Mutations in a minibinder against a Cyclonatronum ABC transporter protein

The target was the ABC-2 type transport system ATP-binding protein/heme exporter protein A from Cyclonatronum.

Target sequence: MIFRRIEAEIGPGVHGVAGPNGSGKSTLMKCIAGLIRPDAGKISWEVEGSPLKPQQLYRQLGFSAPYIRMYNELSCTENIRLVCELSGRAVGDDEIRAQLSVTGLQAKTETWYGQLSSGQQQRVRLVSALIKKTPFLLLDEPGTNLDTAGFAYIGSVTAKAREEGQTLIIASNESRELDLCDKIIRIK

Starting binder sequence: QPIYAHFGMPYEDIAAVLLDMAKGKPDETKRDIESILKREKALPENADFSDEDFKKVIKRLKIR

Predicted structure:
Amino acid sequence: MIFRRIEAEIGPGVHGVAGPNGSGKSTLMKCIAGLIRPDAGKISWEVEGSPLKPQQLYRQLGFSAPYIRMYNELSCTENIRLVCELSGRAVGDDEIRAQLSVTGLQAKTETWYGQLSSGQQQRVRLVSALIKKTPFLLLDEPGTNLDTAGFAYIGSVTAKAREEGQTLIIASNESRELDLCDKIIRIK
Amino acid sequence: QPIYAHFGMPYEDIAAVLLDMAKGKPDETKRDIESILKREKALPENADFSDEDFKKVIKRLKIR
């Protein structure tokens, strides 16, 4: 058994899910994202007091994680456009390119996703989750192996989430990421 | 098992967007989109975590 009973209410603000690798952090994040069901117990979601069904979550939730895939055959811009269109947001290519530039990918916006390094792919995944501007945002290990500039970007994401009343959940086992969080749920 | 950034969306919606993106594009881009569409029919349903080392009990979560 990797983790034990969890009982929590998570609202606007920046929340950490802390635990060692293999403790079930990613499994919990997938449950929160509505991608898998727990063996027992319940998860519920509300936006402005209205309950959501799991099939409504895609348009209400941004999700970035090492295991999230995008299409290798599409450019960075095209991959993000797909995500935006499916989320129901009308986002122009100039805005998509601007968001990629914030992460340092200004020279790579038309590069095929499959040609990017793993760190560059991580940045594209982060942009795809953030550009949806959803009430829920889930980041699984977002700062792992980032340089100083990449980590500063994560700090700016947490600051913006607080400012906008977003519910941001960060799964991490690193103190620098957990220090960005207002409250921490520990699993093990 | 891979989870795509468009997780949870029906194939028909994904295909409609990809086909729209292909309009007016060079033949190479159309071929890439066509390849994706053929592969998407084999996309897995929701991932299932049945590994006993990862099983857990969640009493209650309310996310708002």

Every structure and every effect on binding described here was predicted by computer, not measured.

Trial 1. The first mutations, A5V, M21R, A47Q and R60K, together ranked far lower than the starting design, which remained the baseline. Binder Ala5 had made a backbone hydrogen bond with target Arg69 and touched Met70, while binder Met21 had rested on target Glu78, Arg81 and Leu82. The other two positions had no stable contacts. The variant could not be placed reliably. Crowding by valine or repulsion between arginines was plausible, but neither was tested alone.

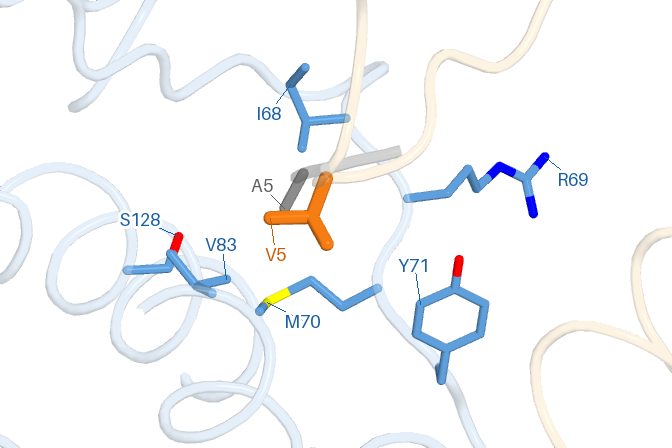
A5V near target Arg69, Met70 and Tyr71, with the old side chain gray, the new one orange and target residues blue. Only one of the repeated predictions is pictured each time, with dashes for its possible hydrogen bonds; only those that persist from model to model count as bonds in the text.

Trial 2. With I36R, in the binder's second helix, computed binding went down. Isoleucine had packed against target Tyr71, Glu73 and Leu74. Arginine kept the first two and formed a salt bridge with Glu73, but lost Leu74, and contacts elsewhere were reshuffled. The charge pair apparently did not repay the lost hydrophobic packing, and Ile36 stayed.

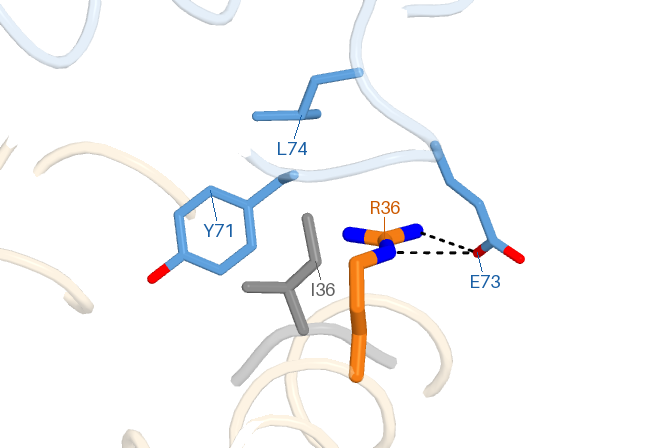
I36R beside target Tyr71, Glu73 and Leu74.

Trial 3. E40F, a turn further along that helix, was expected to hurt badly and was dropped. The glutamate had hydrogen-bonded to target Tyr71; with phenylalanine, no dependable binding arrangement emerged. A phenyl ring cannot make that bond, and its bulk may also have fitted poorly.

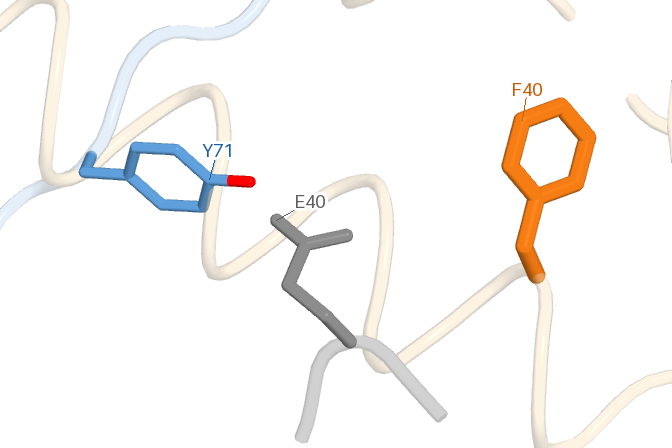
E40F laid onto the earlier pose, with target Tyr71.

Trial 4. D13F, in the first helix, ranked far lower. Binder Asp13 had only grazed target Leu86, yet the variant had no trustworthy position on the target. So faint a contact did not explain the loss. The aspartate was retained.

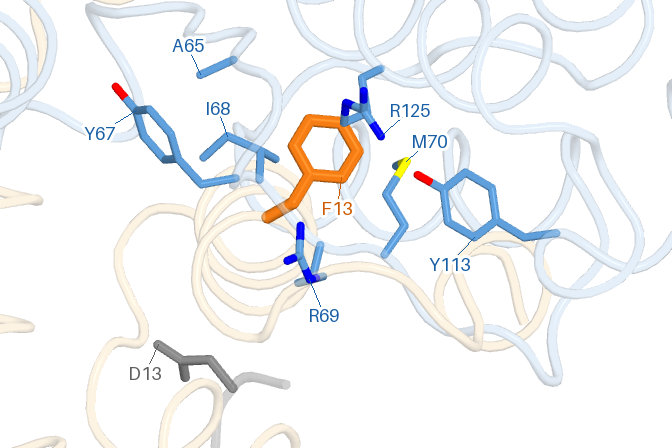
D13F superimposed on the earlier pose, with target residues including Tyr67, Arg69 and Met70.

Trial 5. K62G, in the loop at the binder's C-terminus, left computed binding essentially unchanged. Neither lysine nor glycine held a steady contact, although the binder shifted and its His6 picked up target Tyr58. The baseline stood.

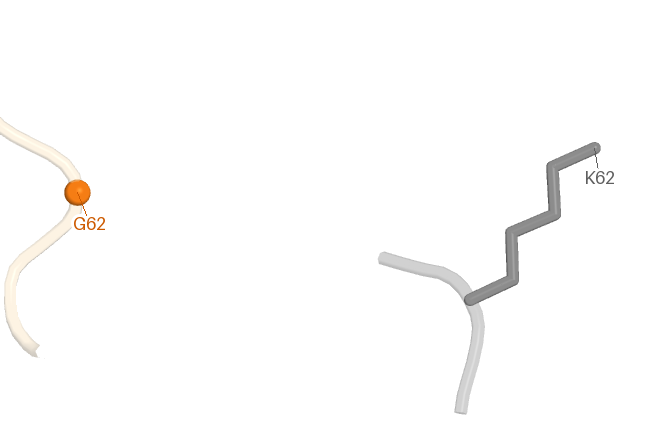
K62G with the old binder laid onto the new pose and no target residue close enough to draw.

Trial 6. Computed binding went down with L18F, in the first helix. Binder Leu18 had leaned on target Leu82, whereas the variant's placement was uncertain. Both side chains are hydrophobic, so the larger, flatter ring was the likely difficulty. Leucine stayed.

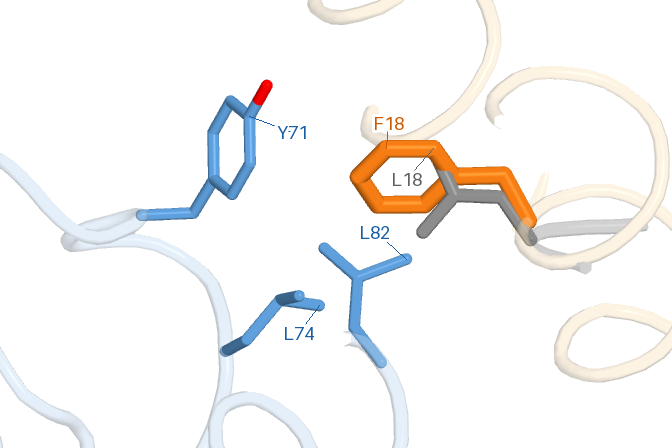
L18F with target Tyr71, Leu74 and Leu82.

Trial 7. A5K, in the N-terminal loop, ranked far below the baseline and was discarded. Alanine had sat against target Met70 while its backbone paired with Arg69; lysine gave no reliable complex. Valine had also fared poorly here, though among other mutations, which suggested little room for a larger side chain.

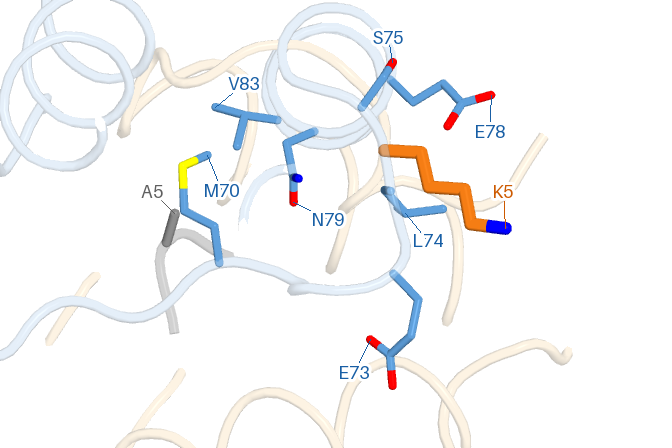
A5K laid onto the earlier pose, with target residues including Met70, Leu74 and Val83.

Trial 8. K55T, in the third helix, sent computed binding sharply up and became the baseline. Lysine had made no lasting contact, but threonine formed a backbone hydrogen bond with target Met1 and packed against Ile2 and Asp39. Binder Phe49 also reached target Leu35, and binder Phe54 reached target Met1 and Thr27, while binder Glu28 left target Trp112. Threonine favors extended backbones and may have helped this end of the binder lie along the target.

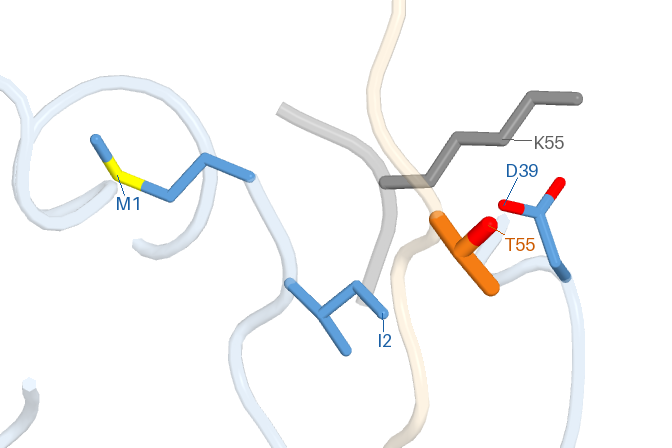
K55T with target Met1, Ile2 and Asp39.

Trial 9. On this new baseline, E40Q was expected to hurt greatly and was not kept. Binder Glu40 had both hydrogen-bonded to and packed against target Tyr71. The variant sat differently, leaving glutamine without a stable partner. Glutamine is similar in size and can still form hydrogen bonds, so local chemistry did not readily explain so large a change.

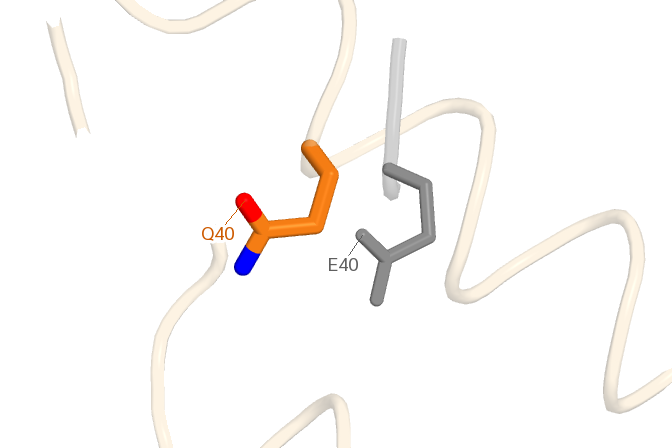
E40Q with the old binder superimposed on the new pose and no target residue within drawing range.

Trial 10. The combination of M21L, D53Y, I58A and R64Y ranked far lower, leaving the baseline in place. Binder position 21 traded target Glu78 and Leu82 for Arg81. Binder Asp53 had merely brushed target Met1, but binder Ile58 had nestled among target Phe3, Cys31, Pro38 and Ile43, and binder Arg64 had formed a salt bridge with target Glu9. All three replacements lost their contacts, including backbone hydrogen bonds at 58 and 64, and the binder shifted. Releasing the C-terminal segment probably mattered, though no single mutation could be blamed.

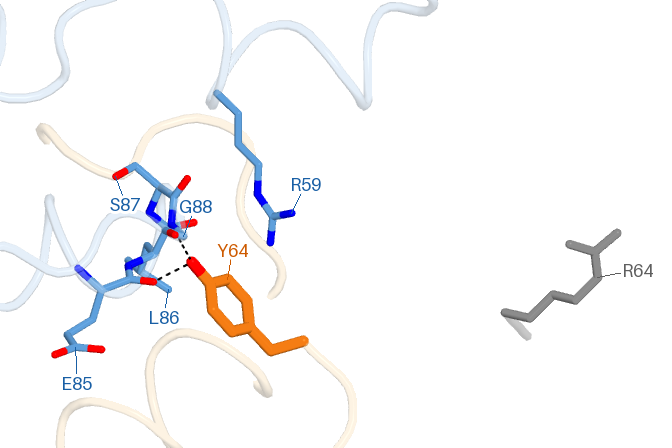
R64Y with the old binder laid onto the new pose, showing target residues including Arg59, Glu85 and Leu86.

Trial 11. L43M, in the loop after the second helix, brought computed binding steeply down and was set aside. Leucine had no consistent target contact, and the methionine variant could not be positioned with confidence. The contacts offered no explanation.

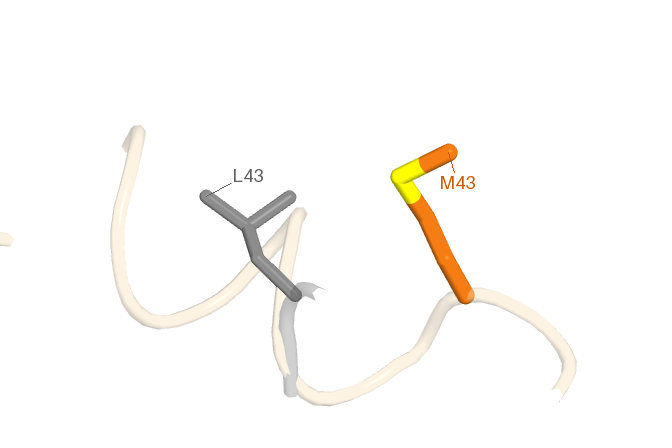
L43M laid onto the earlier pose, with no target residue near enough to show.

Trial 12. Together, M21I, R39L, F49Y and V57I ranked lower. Binder Ile21 kept target Glu78 but lost Leu82, and binder Leu39 gave up the salt bridge to target Glu73. Binder Tyr49 added target Ile36 to its Leu35 contact, while binder Ile57 moved its backbone pairing from target Phe3 and Arg5 to Ile6 and touched Leu28. The losses may have outweighed the gains, but the effects could not be separated. None of the four was carried forward.

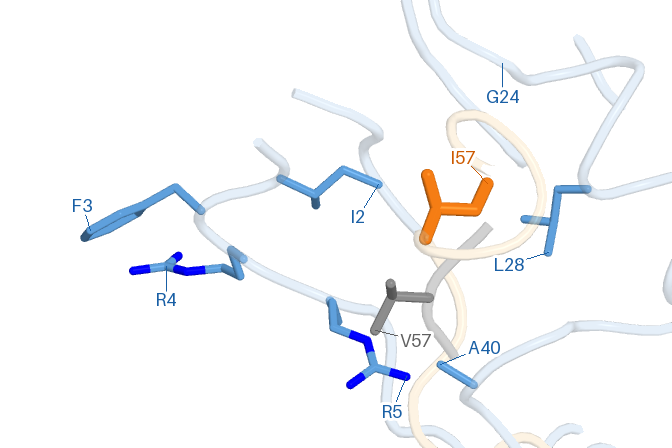
V57I with target residues including Phe3, Arg5 and Leu28.

Trial 13. T29E, in the second helix, was expected to help and joined the baseline. Neither residue engaged the target steadily, and binder Leu18, Phe54 and Thr55 lost their packing against target Leu82, Met1 and Ile2, respectively. The contacts therefore did not account for the gain; glutamate's greater preference for helices was one possible reason.

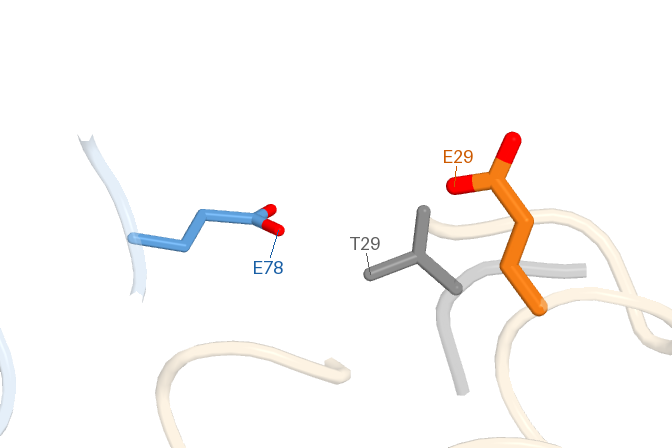
T29E with target Glu78.

Trial 14. With P2E, F7M, E40Q and K59A, computed binding went up, and all four entered the baseline. The binder shifted, but these positions kept their partners: its Glu2 lay against target Arg69, its Met7 against target Leu35, Tyr58 and Phe63, and its Ala59 remained unengaged. Flexible methionine apparently could fill the hydrophobic site that had held a ring. Binder Gln40 now preserved the hydrogen bond and packing with target Tyr71, unlike in trial 9, so its effect seemed to depend on the surrounding sequence. No single mutation could be credited.

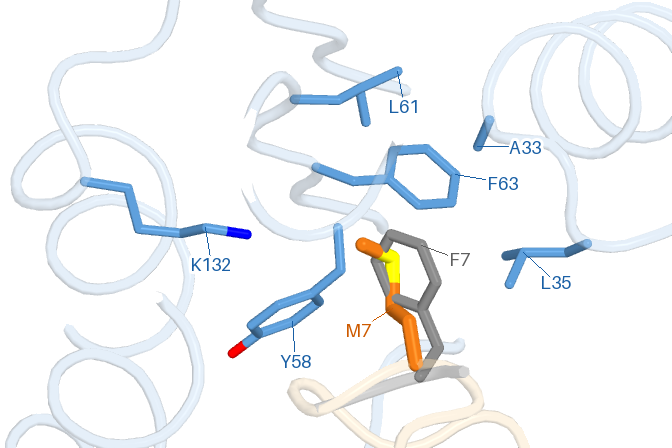
F7M with target residues including Leu35, Tyr58 and Phe63.

Trial 15. Q40Y ranked far lower, and glutamine stayed. Binder Gln40 had rested against target Tyr71 and hydrogen-bonded to it; the variant found no convincing placement. Tyrosine can form hydrogen bonds, yet it fared like phenylalanine, suggesting that an aromatic ring fitted this position poorly.

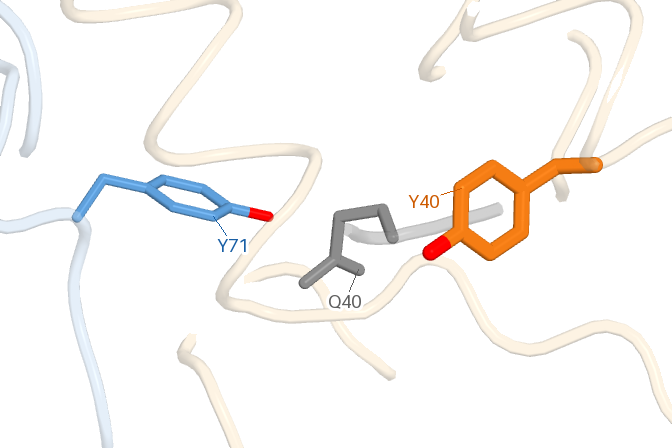
Q40Y superimposed on the earlier pose, with target Tyr71.

The best design overall came from trial 14 and carried P2E, F7M, T29E, E40Q, K55T and K59A. It ranked far higher than the start, and its interface was predicted with confidence.

Final sequence: QEIYAHMGMPYEDIAAVLLDMAKGKPDEEKRDIESILKRQKALPENADFSDEDFTKVIARLKIR

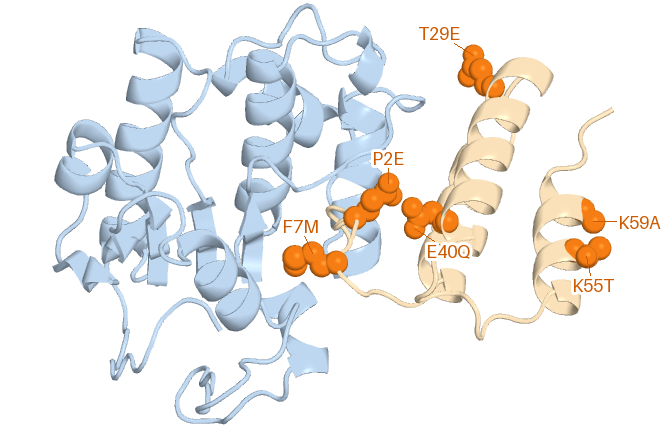
The whole final complex, with the target pale blue, the binder pale orange and side chains that differ from the start as orange spheres.

So what did this target want from a binder? The predictions favored an N-terminal loop in which binder Ile3 and a small Ala5 paired with the backbone of target Arg69, and binder Tyr4 and His6 engaged target Tyr71. Hydrophobic side chains at binder positions 3, 7 and 9 covered target Leu35, Tyr58 and their neighbors. From the first helix, binder Val17 and Met21 covered target Leu82, while nearby binder Lys25 paired with target Glu78. In the second helix, the favored set was hydrophobic Ile36, positive Arg39 facing target Glu73, and glutamate or, in some contexts, glutamine at position 40 to bond with target Tyr71.

The predictions also favored binder Thr55 and Glu29, although neither was among the final design's steady contacts. They argued against aromatic rings at binder positions 13, 18 and 40, long positive side chains at 5 and 36, and methionine at 43.